# Nanobody replacements against a histidine phosphatase family protein

The target is a histidine phosphatase family protein from Actinomycetota.

Target sequence: MSPGLDARDGEIVLVRHAETEWSRAGRHTGRSDVPLSEHGRSLARALAAALAQWRFEHVLVSPARRARETCELCGLGGQASVREELREWDYGDYEGLTSAEVQARRPGWSLWRDGCPGGEKVEAVGRRADRVIAELQAPGGAVAVFSHGHLLRVLGARWIGLAAAEGARLLLATAAVCVLGEEHETRALARWSCATSYSEAP

Starting nanobody, numbered sequentially along the chain: EVQLVESGGGLVQAGGSLRLFCAASGFISDDAMMAWLRQAPGKRREWVALIEDDGGAFYADSVKDRFTISRDNAKNTVSLQMNSLKPEDTAIYFCARFEPGKNALWGQGTQVTVSS

The predicted pose of the binder on its target:
Amino acid sequence: MSPGLDARDGEIVLVRHAETEWSRAGRHTGRSDVPLSEHGRSLARALAAALAQWRFEHVLVSPARRARETCELCGLGGQASVREELREWDYGDYEGLTSAEVQARRPGWSLWRDGCPGGEKVEAVGRRADRVIAELQAPGGAVAVFSHGHLLRVLGARWIGLAAAEGARLLLATAAVCVLGEEHETRALARWSCATSYSEAP
Amino acid sequence: EVQLVESGGGLVQAGGSLRLFCAASGFISDDAMMAWLRQAPGKRREWVALIEDDGGAFYADSVKDRFTISRDNAKNTVSLQMNSLKPEDTAIYFCARFEPGKNALWGQGTQVTVSS
């Protein structure tokens, strides 16, 4: 066993796709194939510098256009493999609505507790996340994963053995980077929702 | 403590079939997933097939419709029926168990060699 192996070779890096008009407005974007905003495209290009510290052996991406565009604009599109399991939470009847709009019709509604009619409950998202984690545990070099806010939050919770609903406690900004890791033998979120090291002036 | 032992590997001609078995020496928890992964020389270990606690099966595109994963809880085994084998299926095949929040448990692997 070589505990001093380069951690970057085995790291799992998660990226939430960059901004869309719907994400900026707080609209549940599941199966609707909304493209990146211009601001989102700018931040996606900037991700290249942040991600250059890794040499990814494998890149996985959600089929959604917004995730694929983020992956392409940061320079990793040529090596990406699409995974259906990386799709966002299926919001069913609540697709395109904000939480406030849902709560106006259903007081006290919580995505995490209640899920979405015609869509997914948190347990189903958790099982999908577990299948992704199973793939990510194959031995090898660094892996990048381009996906969505709620799916990646659930995946982070599941990585460290929490119930999928605990993803509610793991906020994740668009174009942010997370690193899954471990300390000794304890699974950990080594970095969570890290912004790039630059910003555009208003 | 659970140990996983694979068997059933060997040399087979292209177009042939093999059945791999994985025996677990202990209890497989209700929420454990079992899987087969494979590693060709010089390549990353890749998933092949996965079976959930309720019997739901999932397959990599490269093996879909040719391979079938199944589990027999009474015998504490997981199997992989491999049909229409191709030279690119040549690899060491590993049985794995995945539990939420825990590192994967791996078997030692069994060699499958498909000759043209």

Every structure and outcome here is predicted, and none rests on a measurement.

## 1. L50→R + D54→I + F98→W + N103→F

What do these replacements in the binder's CDR2 and CDR3 do?

Result: Predicted binding is much weaker, so the starting design remains the current lead. There, binder L50 rests against target R131 and binder F98 against target A134 and Q137. Binder D54 forms a salt bridge with target R127, and binder N103 a hydrogen bond with target R187. Hydrophobic side chains cannot make those bonds, and arginine may repel R131, but the variant has no reliable placement to confirm this.

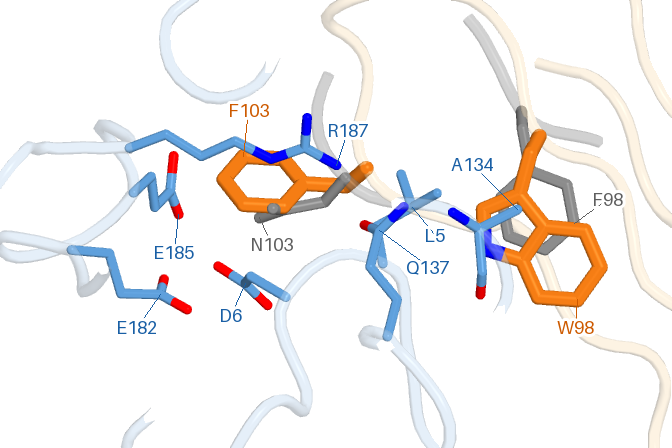
Binder N103→F and F98→W, with old side chains gray, new ones orange and target residues, including A134, Q137 and R187, blue. Each close-up shows one of several predicted models, with close polar atoms joined by dashes; the discussion ignores those that don't recur across predictions.

## 2. F98→L

How does leucine compare with phenylalanine in CDR3?

Result: Predicted affinity decreases. Binder L98 still meets target A134 but no longer packs against Q137, and binder N103 loses its hydrogen bond to target R187. The ring probably covers this stretch of helix better.

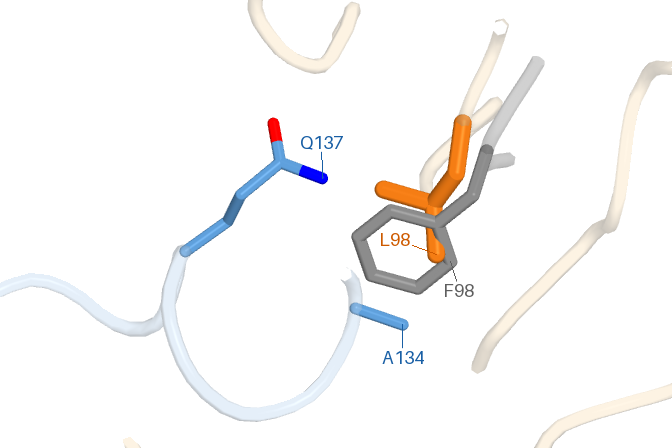
Binder F98→L beside target A134 and Q137.

## 3. M33→Y + E52→L + F58→Y + G101→E

What happens when all three CDRs change?

Result: Predicted binding is greatly reduced. In the current lead, binder M33, E52 and F58 gather around target R131, with E52 salt-bridging both it and target R127. Binder G101 grazes target R158 through G161. Lost charge pairing or crowding could be responsible, though the new complex is too uncertain to tell.

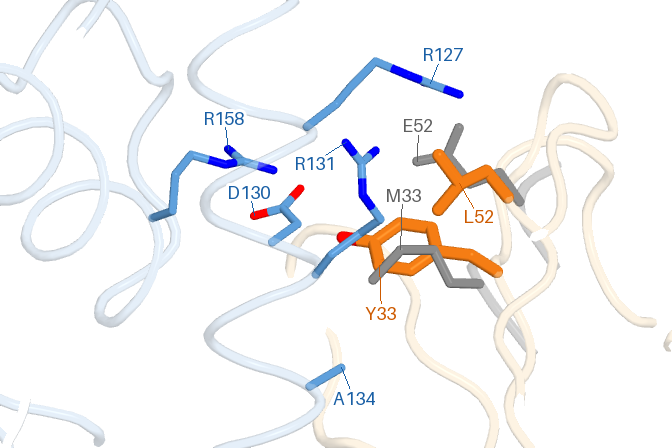
Binder M33→Y and E52→L, overlaid on the earlier pose near target R127, D130 and R131.

## 4. M33→I + G56→S

What follows from isoleucine in CDR1 and serine in CDR2?

Result: Predicted binding is stronger, and this design becomes the current lead. Binder I33 lies against target D130 and R131 as methionine did, while binder position 56 makes no lasting contact before or after. A less flexible side chain at 33 might help, but these contacts do not explain the gain, and neither replacement is tested alone.

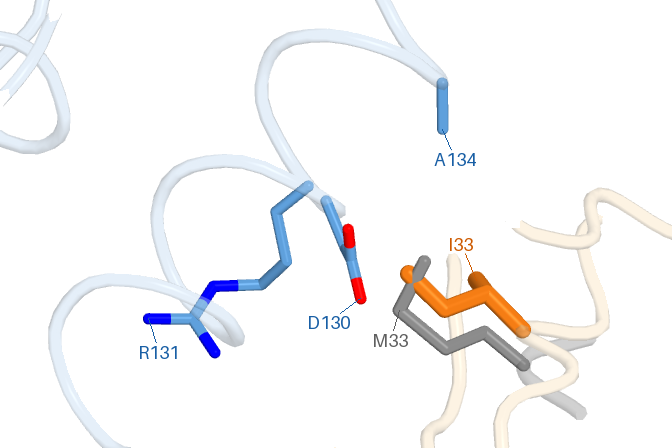
Binder M33→I beside target D130, R131 and A134.

## 5. D54→E + F98→I + G101→D + K102→R

How do two charge-preserving replacements fare alongside isoleucine and aspartate in CDR3?

Result: Predicted affinity decreases sharply, and no dependable binding mode emerges. In the current lead, binder G101 makes backbone-to-backbone hydrogen bonds with target R158 and W159, and the backbone of binder K102 bonds to target R187. Aspartate may disturb this close approach, although removing the binder's F98 ring or lengthening D54 could also contribute.

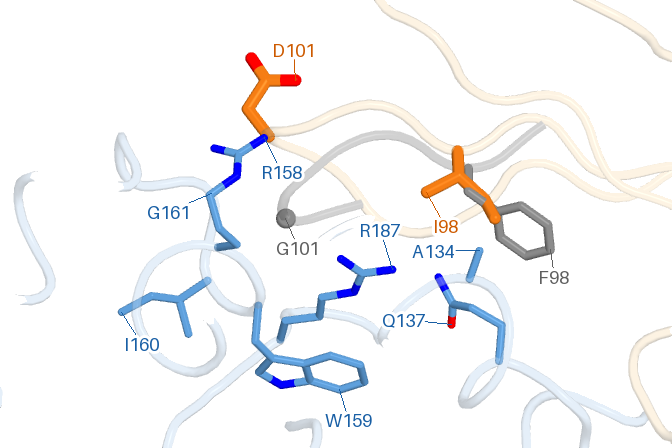
Binder G101→D and F98→I with target A134, Q137, R158 and W159.

## 6. N103→P

What does proline do here in CDR3?

Result: Predicted binding is improved, and P103 is carried forward. By this stage binder N103 only brushes target Q137, E182, E185 and R187, and proline lightly touches the last two. The contacts offer little explanation, but proline restricts the backbone and may hold the loop in a suitable shape.

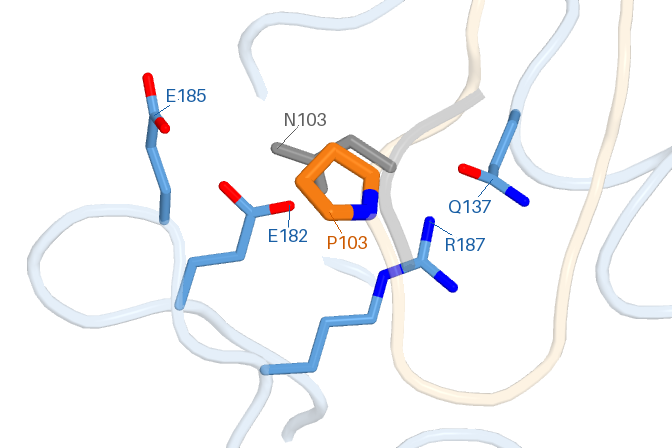
Binder N103→P near target Q137, E182, E185 and R187.

## 7. D31→E + I33→T + F58→L + P100→N

What if three packing residues change along with a peripheral acid?

Result: The design is expected to be a much weaker binder. In the current lead, binder I33 and F58 lean on target R131, while binder P100 rests on target R158, which binder D31 only skims. The replacements may sacrifice nonpolar contact with these arginines, but without a trustworthy pose the cause stays open.

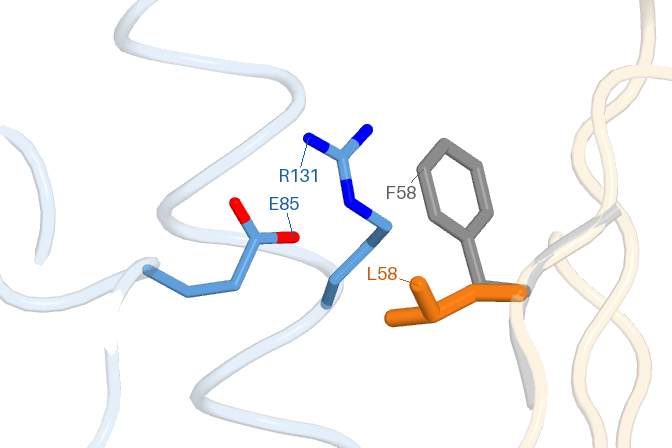
Binder F58→L, overlaid on the earlier pose near target E85 and R131.

## 8. L50→T + E52→D + P100→D + P103→L

How does the binder respond to two CDR2 replacements and the exchange of both CDR3 prolines?

Result: Predicted binding is far weaker, with no convincing placement. Binder L50 and E52 both engage target R131 in the current lead, and shorter side chains may not reach it. Removing the prolines could also loosen CDR3 and disturb its packing against target R158.

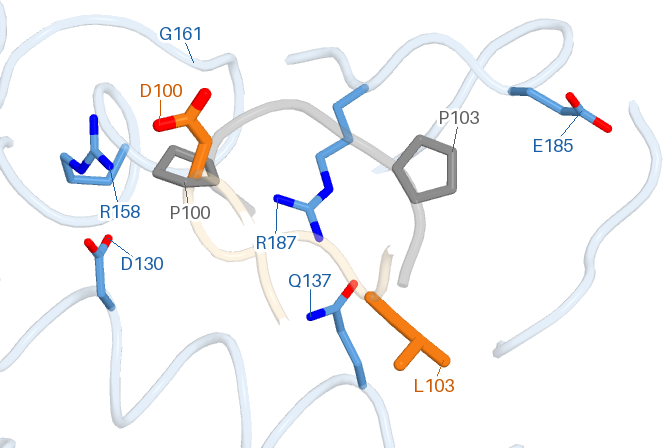
Binder P100→D and P103→L with target R158, E185 and R187.

## 9. L50→V + F98→N

What do smaller side chains do at these positions?

Result: Predicted affinity decreases greatly. Binder V50 loses the packing against target R131 and only grazes A134. Binder N98 stays against target A134 but gives up packing with Q137. Added contacts elsewhere, with target P139 and E185, apparently cannot make up for the lost hydrophobic bulk.

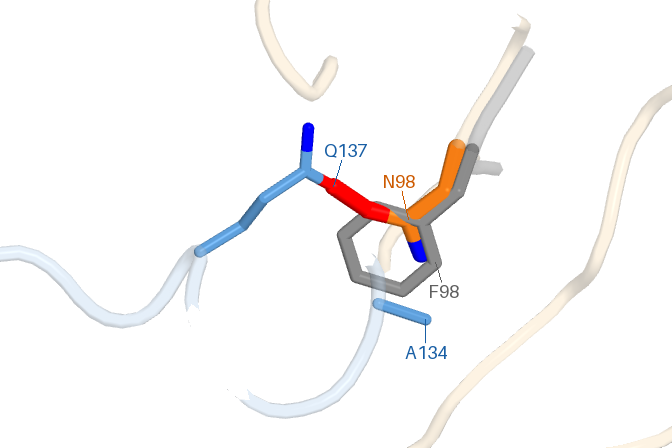
Binder F98→N beside target A134 and Q137.

## 10. F58→L + F98→D + G101→P + K102→E

What comes of a more acidic CDR3 with another proline, plus leucine in CDR2?

Result: Predicted binding is strongly reduced, even though binder D98 gains a salt bridge to target R187. Binder P101 sits against target I160 and G161 but, lacking an amide hydrogen, is a poor substitute for glycine, whose bonds to target R158 and W159 disappear. Binder E102 loses the backbone bond to target R187, and binder L58 leaves target R131. These losses probably outweigh the new charge pair.

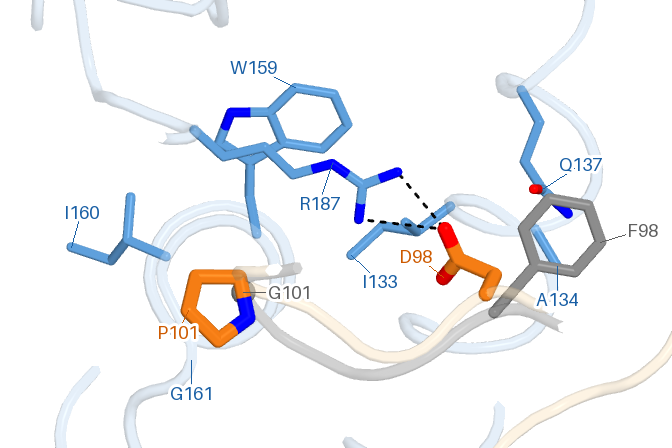
Binder G101→P and F98→D with target Q137, I160, G161 and R187.

## 11. F98→V

How does valine fare in place of the ring?

Result: Predicted binding is weaker. Binder V98 still contacts target A134 and Q137, and other binder residues add packing, so the contact pattern does not explain the decline. Valine may simply fill the space less completely.

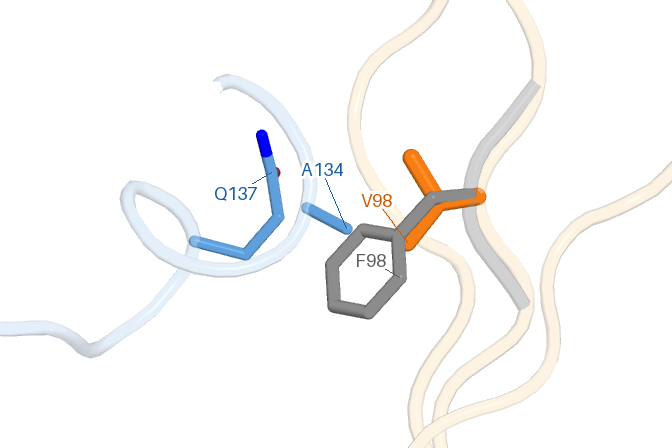
Binder F98→V beside target A134 and Q137.

## 12. G101→F

What happens when the CDR3 glycine becomes aromatic?

Result: Predicted affinity decreases steeply, and the binder cannot be placed reliably. Binder G101 lies close enough to bond with the backbone of target R158 and W159. A ring probably has no room there, or the loop may need a conformation that favors glycine.

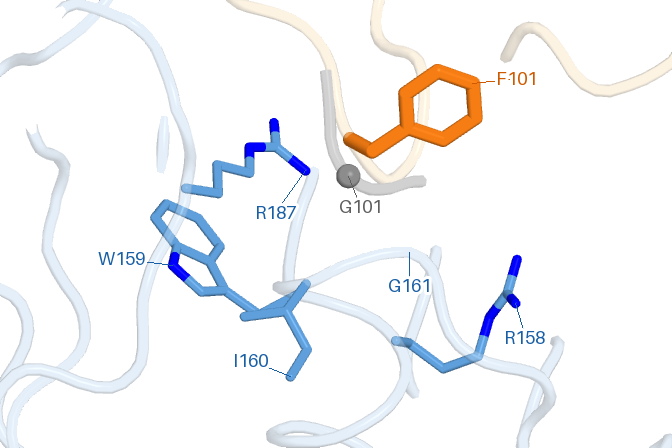
Binder G101→F near target R158, W159, I160 and G161.

## 13. D53→Y + F58→Y + E99→A + K102→L

What is the effect of removing three charges and adding a hydroxyl at 58?

Result: This design is expected to be a stronger binder and becomes the current lead. Binder Y58 keeps its ring against target R131 and adds a hydrogen bond to it, while binder D54 regains its salt bridge with target R127. Binder L102 preserves the backbone bond to target R187, which binder position 99 still only brushes, and binder position 53 remains without steady contact. The added bonds plausibly help, but no single replacement can be credited.

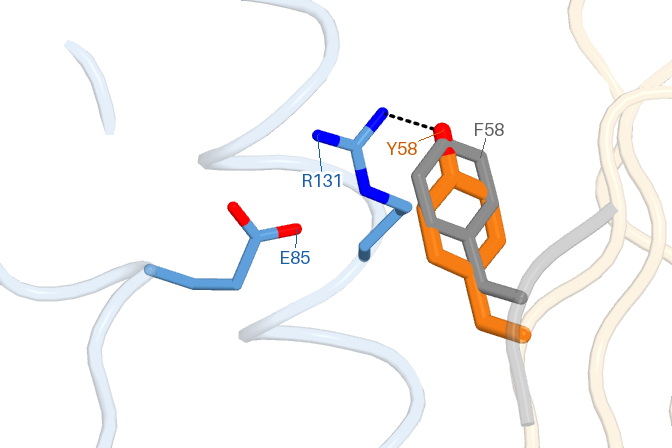
Binder F58→Y with target E85 and R131.

## 14. D54→T + S56→R + F98→Y + P103→F

How does a more positive CDR2 combine with new aromatics in CDR3?

Result: Predicted binding is much weaker. The binder shifts, and both its positions 52 and 54 lose their salt bridges to target R127, while its R56 finds no steady partner. Binder Y98 retains the ring's contacts, and binder F103 reaches target E182 as well as E185. Lost charge pairing is a likely contributor.

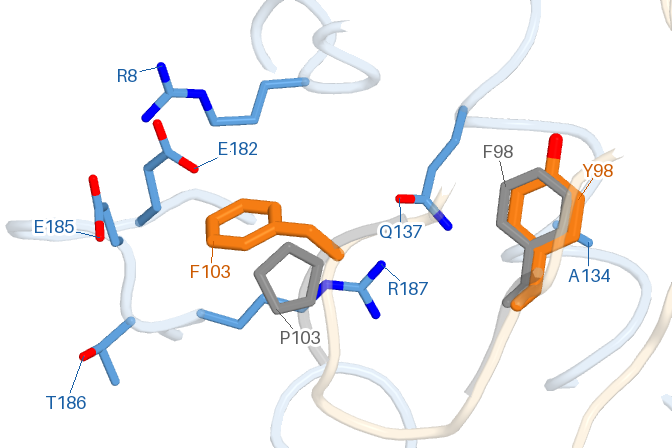
Binder P103→F and F98→Y with target A134, Q137, E182 and E185.

## 15. P100→Y

What does tyrosine do in place of this CDR3 proline?

Result: Predicted binding is greatly reduced, leaving no credible pose. Binder P100 rests against target R158, directly before the binder's hydrogen-bonding G101. Tyrosine may crowd this spot or release the bend that positions the glycine.

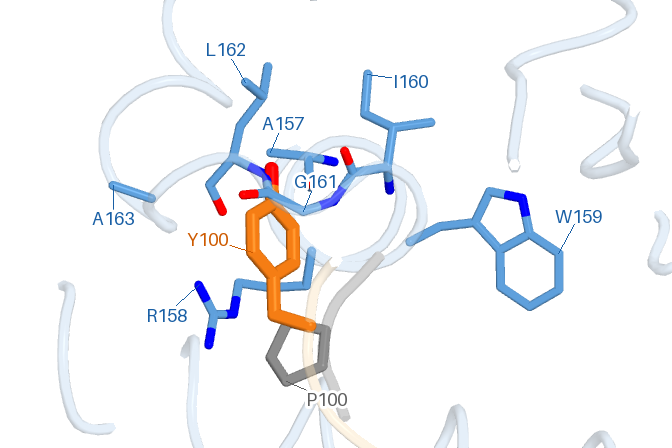
Binder P100→Y, overlaid on the earlier pose near target R158 and W159.

## What this target wants from a binder

The best design carries M33→I + D53→Y + G56→S + F58→Y + E99→A + K102→L + N103→P, from designs 4, 6 and 13. Its predicted binding is much stronger than the starting nanobody's, and its interface is modelled with confidence.

Final sequence: EVQLVESGGGLVQAGGSLRLFCAASGFISDDAIMAWLRQAPGKRREWVALIEYDGSAYYADSVKDRFTISRDNAKNTVSLQMNSLKPEDTAIYFCARFAPGLPALWGQGTQVTVSS

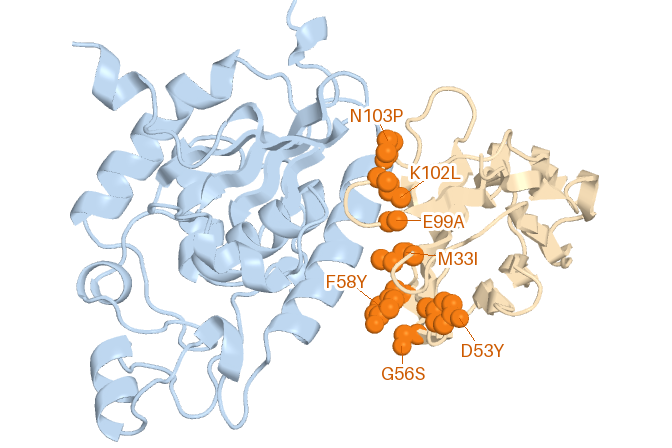
The final complex, with the target pale blue, the binder pale orange and side chains that differ from the start as orange spheres.

Around target R127 and R131, the predictions favor acids at binder positions 52 and 54, hydrophobic packing from I33 and L50, and a ring at 58, where tyrosine also hydrogen-bonds. These preferences all come from combined replacements. Against target A134 and Q137, binder F98 outperforms leucine and valine in direct comparisons.

Further along CDR3, the predictions favor P100 against target R158, G101 for backbone bonding to target R158 and W159, and P103 beside target E185. Binder position 102 bonds to target R187 through its backbone, with either lysine or leucine. The binder's framework residues L37, R44, R45 and W47 complete the interface at target E57, E135 and A138, but are never varied.

The predictions argue against smaller side chains at binder position 98, bulky rings at 100 or 101 and, less directly, removing the acids that face the target's arginines.